Biochemist: The target is a peptidyl-prolyl cis-trans isomerase, with this sequence: MNRMIKPLALSALTLTLAACSQQEQYPVSEKELTTEEQKQAYALGSSVGRFVGRNLDQQEDAEVMLDRNMVIAGFVDAVKGEVKLSEEEAETLLNDLRSTVMEQRKNVLGSKAAEEGEAYQQENAEKEGVTVTDSGLQYEVLEQGSGTSPVAEDTVEVHYEGSLVNGEVFDSSYERGEPTVFPLNRVIPGWTEGLQLMKEGGKYRFVIPSDLAYGEREVGDGQIPPNSTLIFTVELLDVKEQQNQESETNGQ

The starting design is a 63-residue minibinder: MSEELKALMRKILKAFFSDPNGYQFYIFLARLEFGEEIVKKIKEKLGRIPYSPESMEDYFLSD

Predicted complex (target, then binder):
């Protein structure tokens, strides 16, 4: 009796097609940069490309995925004077994209920051030595000062370092190598409240809920996501009292 | 400073607190129009977190 021969053509064809599947690659120049003119031209192109690449990375952080080959194709067409979209059509599409990216960053990055911030605040509030004020500001005395406490109208001189709950530092006077001076009524509410709890010479750690910081605003080049809880260590070096604006004197 | 620079700096400040892609775009324009030294000064002023957004403009636009 005849043996059954099972055709494997579909399985082999499937494996062949999977092996031939190609990922999209961005073309790179094979030319060497030998002349000054070639280097200048390349520098112009790569400068624009770096800016566009950073924009695309920020969109992707919020799960907005543009086809990078189509971005490159649009750039090439524009350099050749052969664009496929009118300026009006492109403007409309880019405005819609901007709105989508801003909303998605608020929803994706902002929700994550709010969740992580709430968890951090709850854990920190249970630590020995931490006080939570009526506003929700949290502080811990690292070094008690003995001098003057500022009022909101004063100018303060500080060393400070600010970070996100994940430990990423976004600002540090220590890294700059010099103290910084702030009018205390021109900073975020958590600082205005918190530094008034300090005395000159003191050092506190603050955990600042987003309501007392930047709220739903995204700050910087993506450094501070929407709804971020901020952590500051502040050394109060000097209090410069406001002589002409004692709070009860309204100059009437 | 020139009125053109002040106008761009106001756009930079607004975007710094709301629109990271717009911020990058206006910084890119500032670098092209006014040079890297101006951009460095702009970034140094903006790096003073914890300034409040509502109070930042006077500080930011000062020399």
């Amino acid at each position: 009796m005849n043996r059954m021969i099972k055709p494997l053509a579909l399985s082999a064809l499937t494996l062949t097609l999977a092996a031939c599947s190609q990922q999209e690659q961005y073309p790179v120049s094979e030319k060497e940069l030998t002349t000054e003119e070639q280097k200048q031209a390349y520098a112009l192109g790569s400068s624009v490309g770096r800016f566009v690449g950073r924009n695309l990375d920020q969109q992707e952080d919020a799960e907005v995925m543009l086809d990078r080959n189509m971005v490159i194709a649009g750039f090439v067409d524009a350099v050749k004077g052969e664009v496929k979209l009118s300026e009006e059509e492109a403007e409309t599409l880019l405005n819609d994209l901007r709105s989508t990216v801003m909303e998605q960053r608020k929803n994706v990055l902002g929700s994550k920051a709010a969740e992580e911030g709430e968890a951090y605040q709850q854990e920190n509030a249970e630590k020995e030595g931490v006080t939570v004020t009526d506003s929700g500001l949290q502080y811990e005395v690292l070094e008690q000062g003995s001098g003057t406490s500022p009022v909101a109208e004063d100018t303060v001189e500080v060393h400070y370092e600010g970070s996100l709950v994940n430990g990423e530092v976004f600002d540090s006077s220590y890294e700059r190598g010099e103290p910084t001076v702030f009018p205390l009524n021109r900073v975020i509410p958590g600082w205005t409240e918190g530094l008034q709890l300090m005395k000159e010479g003191g050092k506190y750690r603050f955990v600042i809920p987003s309501d007392l910081a930047y709220g739903e605003r995204e700050v910087g080049d993506g450094q501070i996501p929407p709804n971020s809880t901020l952590i500051f260590t502040v050394e109060l070096l000097d209090v410069k009292e406001q002589q002409n604006q004692e709070s009860e004197t309204n100059g009437q | 400073m020139s009125e053109e620079l002040k106008a761009l700096m106001r756009k930079i400040l607004k975007a710094f607190f709301s629109d990271p892609n717009g911020y990058q775009f206006y910084i890119f324009l500032a670098r092209l129009e006014f040079g890297e030294e101006i951009v460095k000064k702009i970034k140094e002023k903006l790096g003073r977190i914890p300034y409040s957004p509502e109070s930042m403009e006077d500080y930011f636009l000062s020399d």

How does it sit?

Structural biologist: All the structures and outcomes here are computed, and none has been measured. The binder's second helix lies against a target helix carrying Val48, Phe51 and Asn55. Nearby, the binder's Phe16 and Phe17 cover the target's Val219. A later binder loop places Pro50 among the target's Tyr160, Phe182 and Trp191, then runs past its Arg186 and Arg217.

Biochemist: The first step is Glu54Tyr, in that loop. What happens?

Structural biologist: It ranks about level with the start, which remains the working design. Glutamate forms a salt bridge with the target's Arg217, whereas tyrosine hydrogen-bonds to that arginine and lies against it. One interaction seems to compensate for the other.

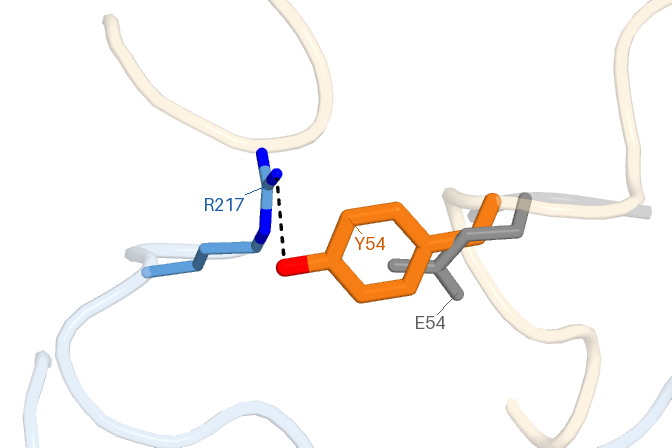
Glu54Tyr beside the target's Arg217, with the old side chain gray, the new one orange and target residues blue. Dashes in these pictures mark polar contacts in a single prediction; the description keeps to bonds found in a majority of the models.

Biochemist: And Glu54Pro?

Structural biologist: That is predicted to bind far worse, and we keep glutamate. The variant has no reliable placement, so its contacts can't be read. Since tyrosine manages without the salt bridge, I suspect that proline's rigid backbone distorts the loop.

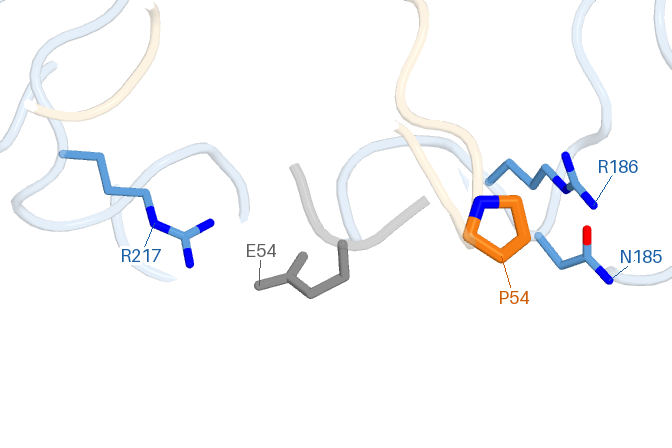
Glu54Pro laid onto the earlier design's pose, near the target's Asn185, Arg186 and Arg217.

Biochemist: What about Asn21Gln with Phe25Trp, in the second helix?

Structural biologist: The pair ranks higher and becomes the working design. Both amides touch the target's Asn55, but the longer glutamine bonds to its backbone, where asparagine bonds to the target's Gln58. Tryptophan takes over phenylalanine's contact with the target's Phe51. Either reach or a larger ring could help, and this step can't separate them.

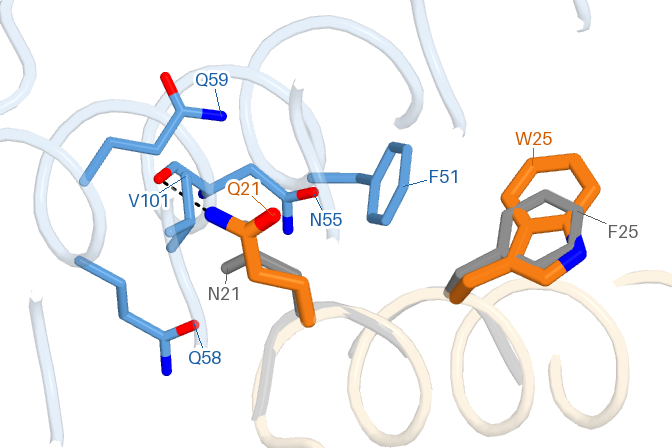
Asn21Gln and Phe25Trp with the target's Phe51, Asn55, Gln58 and Gln59.

Biochemist: How does Tyr51Lys fare in the loop?

Structural biologist: It scores below the working design and is dropped. Tyrosine rests on the target's Phe182 and Arg186, with a backbone hydrogen bond to its Tyr214. Lysine retains only Phe182. A flexible, positive chain probably suits this aromatic and basic patch less than a flat ring does.

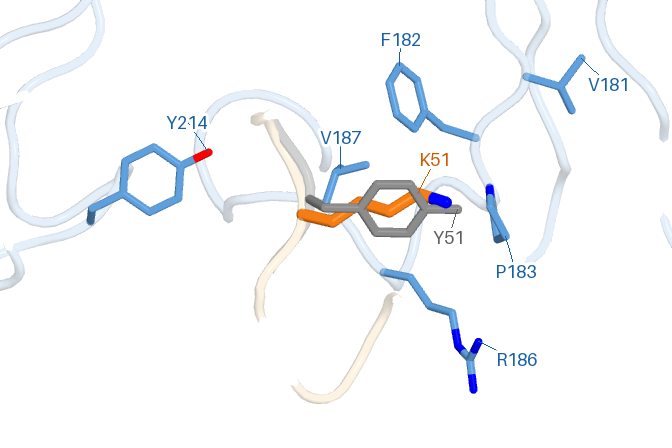
Tyr51Lys among the target's Phe182, Arg186 and Tyr214.

Biochemist: Further along, what does Ser55Asp do?

Structural biologist: The ranking hardly moves, so serine stays. Aspartate still touches the target's Arg186, but the backbone hydrogen bond made with serine is gone. The new negative charge forms no salt bridge, despite the arginine beside it.

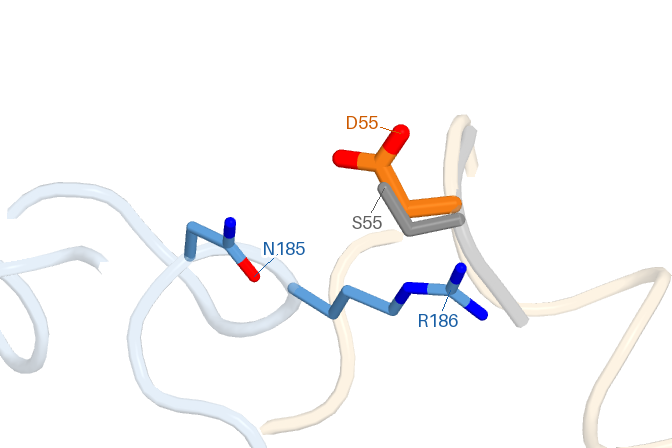
Ser55Asp next to the target's Asn185 and Arg186.

Biochemist: And Ile49Asn, earlier in the loop?

Structural biologist: It scores about the same and isn't adopted. Isoleucine contacts the target's Phe170, Asp171, Tyr214 and Ile224. Asparagine keeps Phe170 and Asp171, including the backbone hydrogen bond to Asp171, but loses the others. The contacts don't explain why that costs so little.

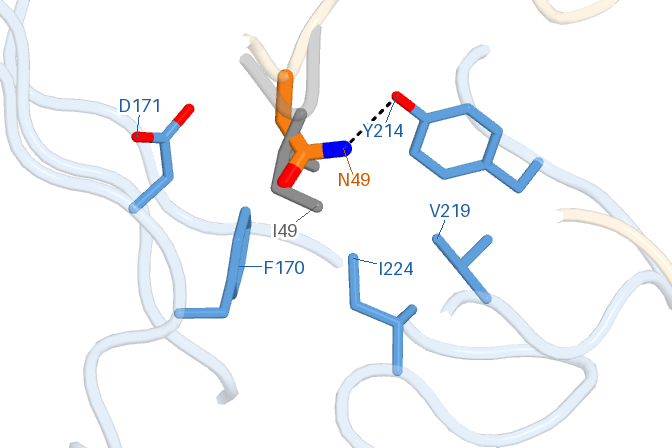
Ile49Asn with the target's Phe170, Asp171, Tyr214 and Ile224.

Biochemist: What comes of Gln21Glu with Phe28Tyr, back in the second helix?

Structural biologist: Predicted binding is essentially unchanged, as is the working design. Residue 21 switches its hydrogen bond from the target's Asn55 to its Gln59. Tyrosine at 28 keeps the target's Phe51 but loses its Val48. Both substitutions may be tolerated, or their effects may cancel.

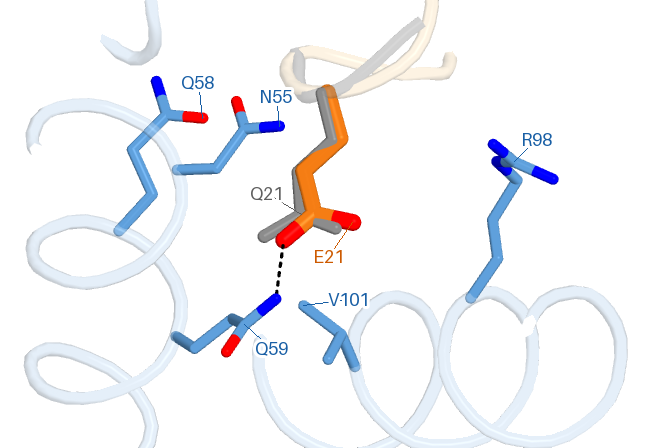
Gln21Glu near the target's Asn55, Gln58 and Gln59.

Biochemist: What does Ile49Tyr give?

Structural biologist: It is predicted to stabilize the complex, and we carry it forward. Tyrosine keeps isoleucine's packing with the target's Phe170, Asp171 and Ile224, and the backbone bonds to its Asp171 and Tyr214. It also reaches the target's Val219, while the binder's Gly47 gains a backbone hydrogen bond to the target's Arg176. Given the neutral asparagine result, the benefit probably comes from the ring's reach more than from hydrophobicity alone.

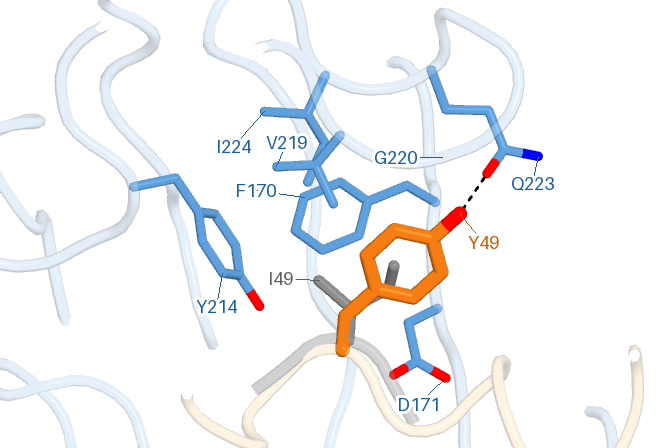
Ile49Tyr among the target's Phe170, Asp171, Tyr214, Val219 and Ile224.

Biochemist: How about Asp58Glu, in the fourth helix?

Structural biologist: The two versions rank alike, so aspartate remains. Either acid forms a salt bridge with the target's Arg186, whose flexible side chain can presumably accommodate the difference in length.

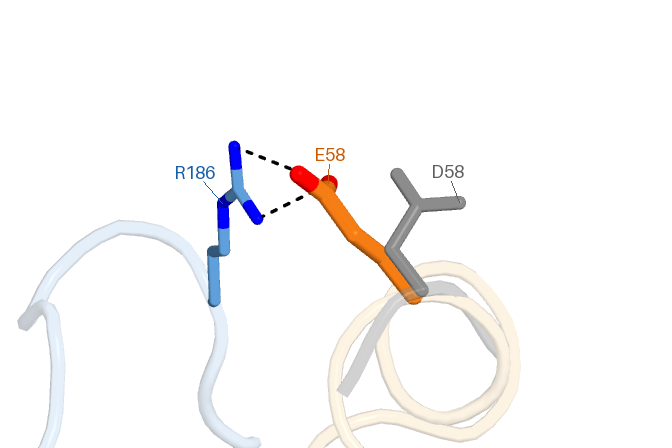
Asp58Glu beside the target's Arg186.

Biochemist: And Phe17Met in the first helix, with Phe28Leu in the second?

Structural biologist: Together they rank lower and are set aside. Methionine still touches the target's Tyr214 and Val219, while leucine keeps its Phe51 but loses its Val48. The binder's Glu54 also loses its salt bridge. Flat rings may fit these surfaces better, though I can't single out either substitution.

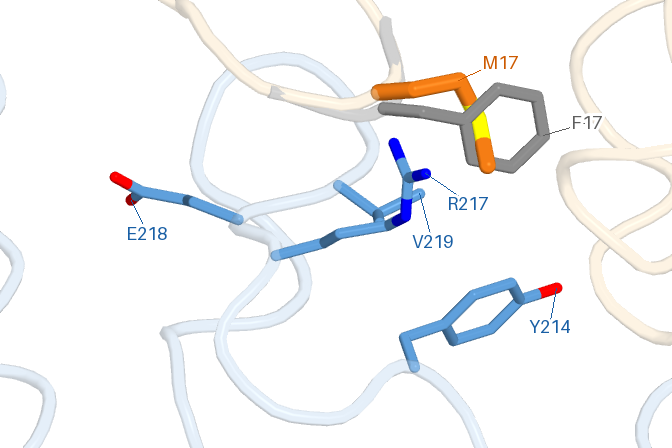
Phe17Met near the target's Tyr214 and Val219.

Biochemist: What happens with Ser55Ile in the loop and Tyr59Trp in the fourth helix?

Structural biologist: This combination is predicted to bind worse, so neither is kept. Isoleucine preserves serine's contacts with the target's Arg186, and neither ring at 59 touches the target consistently. Elsewhere, the binder's Gly47 loses its bond to the target's Arg176, and the binder's Tyr51 leaves the target's Pro183. The loop may have shifted, through either substitution.

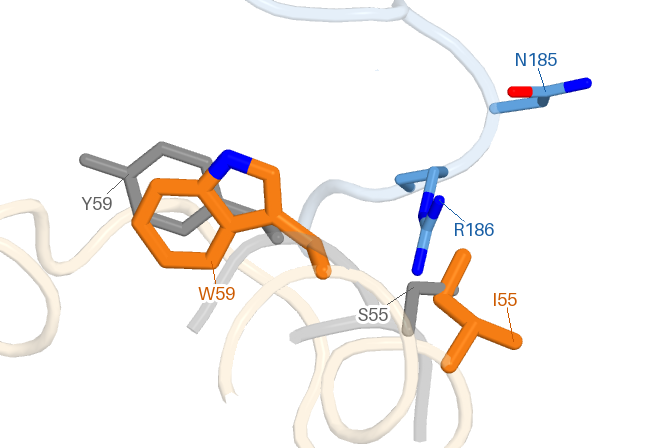
Ser55Ile and Tyr59Trp, with the target's Asn185 and Arg186.

Biochemist: What about Tyr59Ala alone?

Structural biologist: It scores far below the working design, and tyrosine stays. Neither residue has a lasting target contact, yet the binder's Asp58, Gly47 and Gln24 lose interactions with the target's Arg186, Arg176 and Asp221, respectively. I infer that tyrosine supports the binder's own fold, positioning the residues that do make contact.

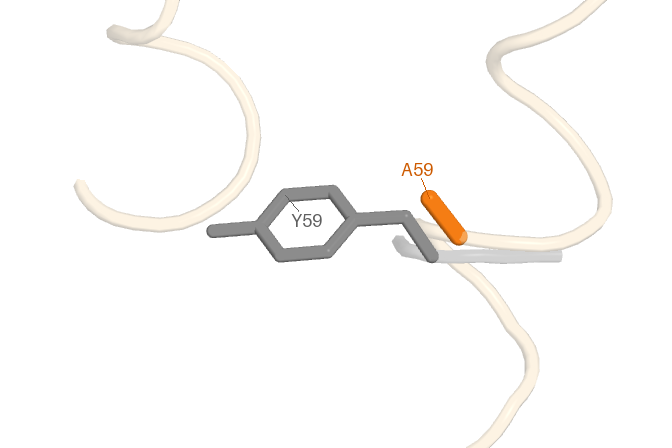
Tyr59Ala, with no target residue close enough to be drawn.

Biochemist: And Tyr59Glu?

Structural biologist: Glutamate is predicted to destabilize the complex and is also discarded. It makes no consistent target contact either. The binder's Gly47 again loses its bond, and its Pro50 exchanges the target's Phe232 for Val187. That fits a structural role for tyrosine, which an acid, a methyl group and perhaps even a larger ring fill poorly.

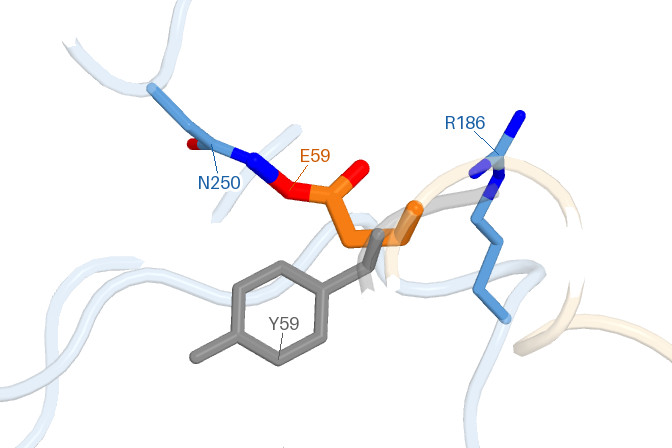
Tyr59Glu with the target's Arg186 and Asn250.

Biochemist: What does Gly47Ser do in the loop?

Structural biologist: It scores above the working design and replaces it. Serine keeps glycine's backbone hydrogen bond to the target's Arg176 and adds one to its Tyr160. The binder's neighboring Arg48 now also touches the target's Thr180. Serine allows fewer backbone conformations than glycine, which may settle the loop against the target.

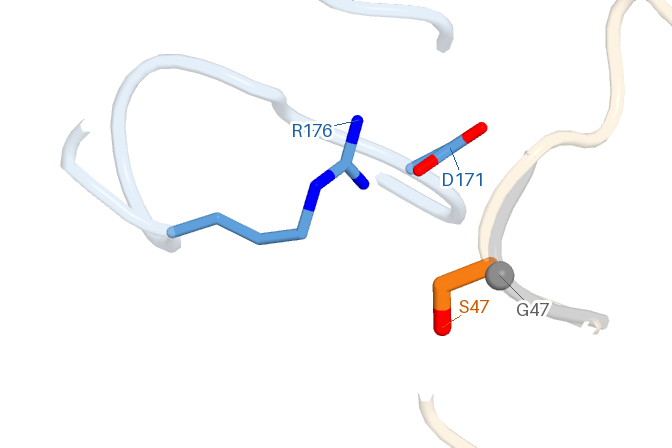
Gly47Ser near the target's Asp171 and Arg176.

Biochemist: And Arg48Lys, next door?

Structural biologist: It ranks far lower, so we retain arginine. Lysine keeps the target's Thr180 and Phe182 but loses arginine's contact with its Arg176. Separating like charges might sound helpful, but flat guanidinium groups can stack despite their charge. Lysine can't reproduce that geometry, which may explain the drop.

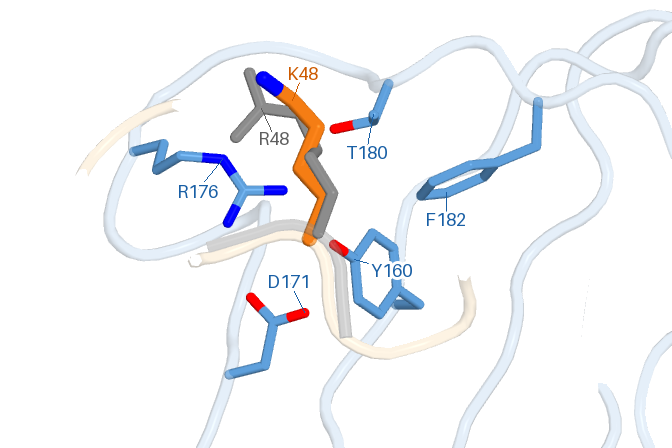
Arg48Lys with the target's Arg176, Thr180 and Phe182.

Biochemist: How does Phe17Met fare with Pro53Asp, in the loop?

Structural biologist: The pair is predicted to destabilize the complex greatly and isn't carried forward. Methionine keeps the target's Tyr214 but loses its Val219. Proline sits against the target's Tyr214 and Arg217, whereas aspartate only grazes Arg217, and the binder's Glu54 loses its salt bridge there. Proline may shape the loop, but Phe17Met is never tried alone, so the responsibility stays uncertain.

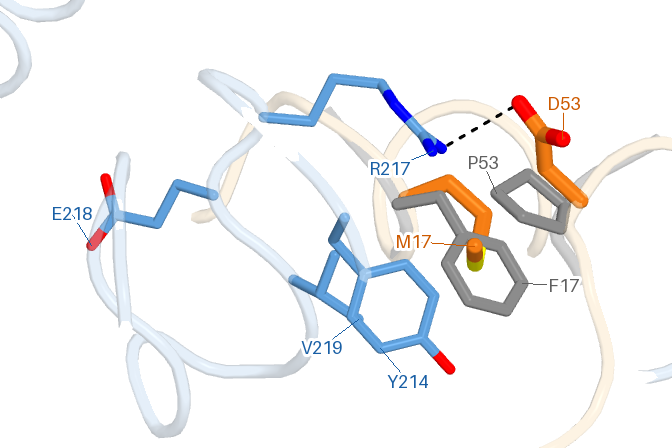
Phe17Met and Pro53Asp near the target's Tyr214, Arg217 and Val219.

Biochemist: What about reverting position 25, with Trp25Phe?

Structural biologist: It scores on a par with the working design, so tryptophan stays. Either ring lies against the target's Phe51. That suggests Asn21Gln supplied the earlier paired gain, although the loop has changed since then.

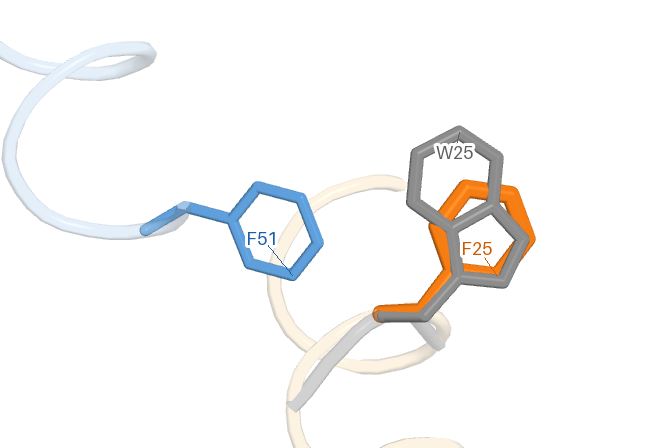
Trp25Phe beside the target's Phe51.

Biochemist: Which design comes out best overall?

Structural biologist: The one carrying Asn21Gln, Phe25Trp, Gly47Ser and Ile49Tyr. It ranks far higher than the start, and its interface is predicted with confidence. Its sequence is: MSEELKALMRKILKAFFSDPQGYQWYIFLARLEFGEEIVKKIKEKLSRYPYSPESMEDYFLSD

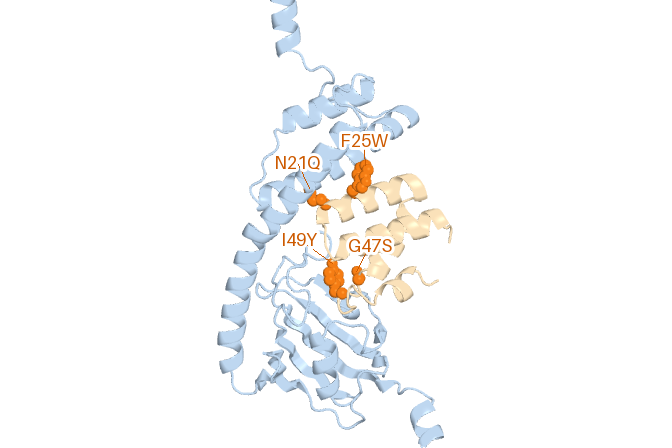
The whole final complex, with the target pale blue, the binder pale orange and side chains that differ from the start as orange spheres.

Biochemist: So what does this target want from a binder?

Structural biologist: The predictions favor a well-supported loop. Binder position 47 does better with serine than glycine, 48 needs arginine against the target's Arg176, and 49 prefers a tyrosine reaching from the target's Phe170 to its Val219. Pro50, never varied, occupies the aromatic pocket, and Tyr51 covers the target's Phe182 and Arg186. Glutamate or tyrosine at 54 suits the target's Arg217, and either acid at 58 suits its Arg186.

On the helical side, they favor glutamine at binder position 21, near the target's Asn55, and either phenylalanine or tryptophan at 25, against its Phe51. Keeping the binder's Phe17, Phe28 and Pro53 looks prudent, though that evidence comes from paired substitutions.

They argue against lysine at binder positions 48 and 51, proline at 54, and replacing Tyr59, which appears to matter without any sustained contact with the target.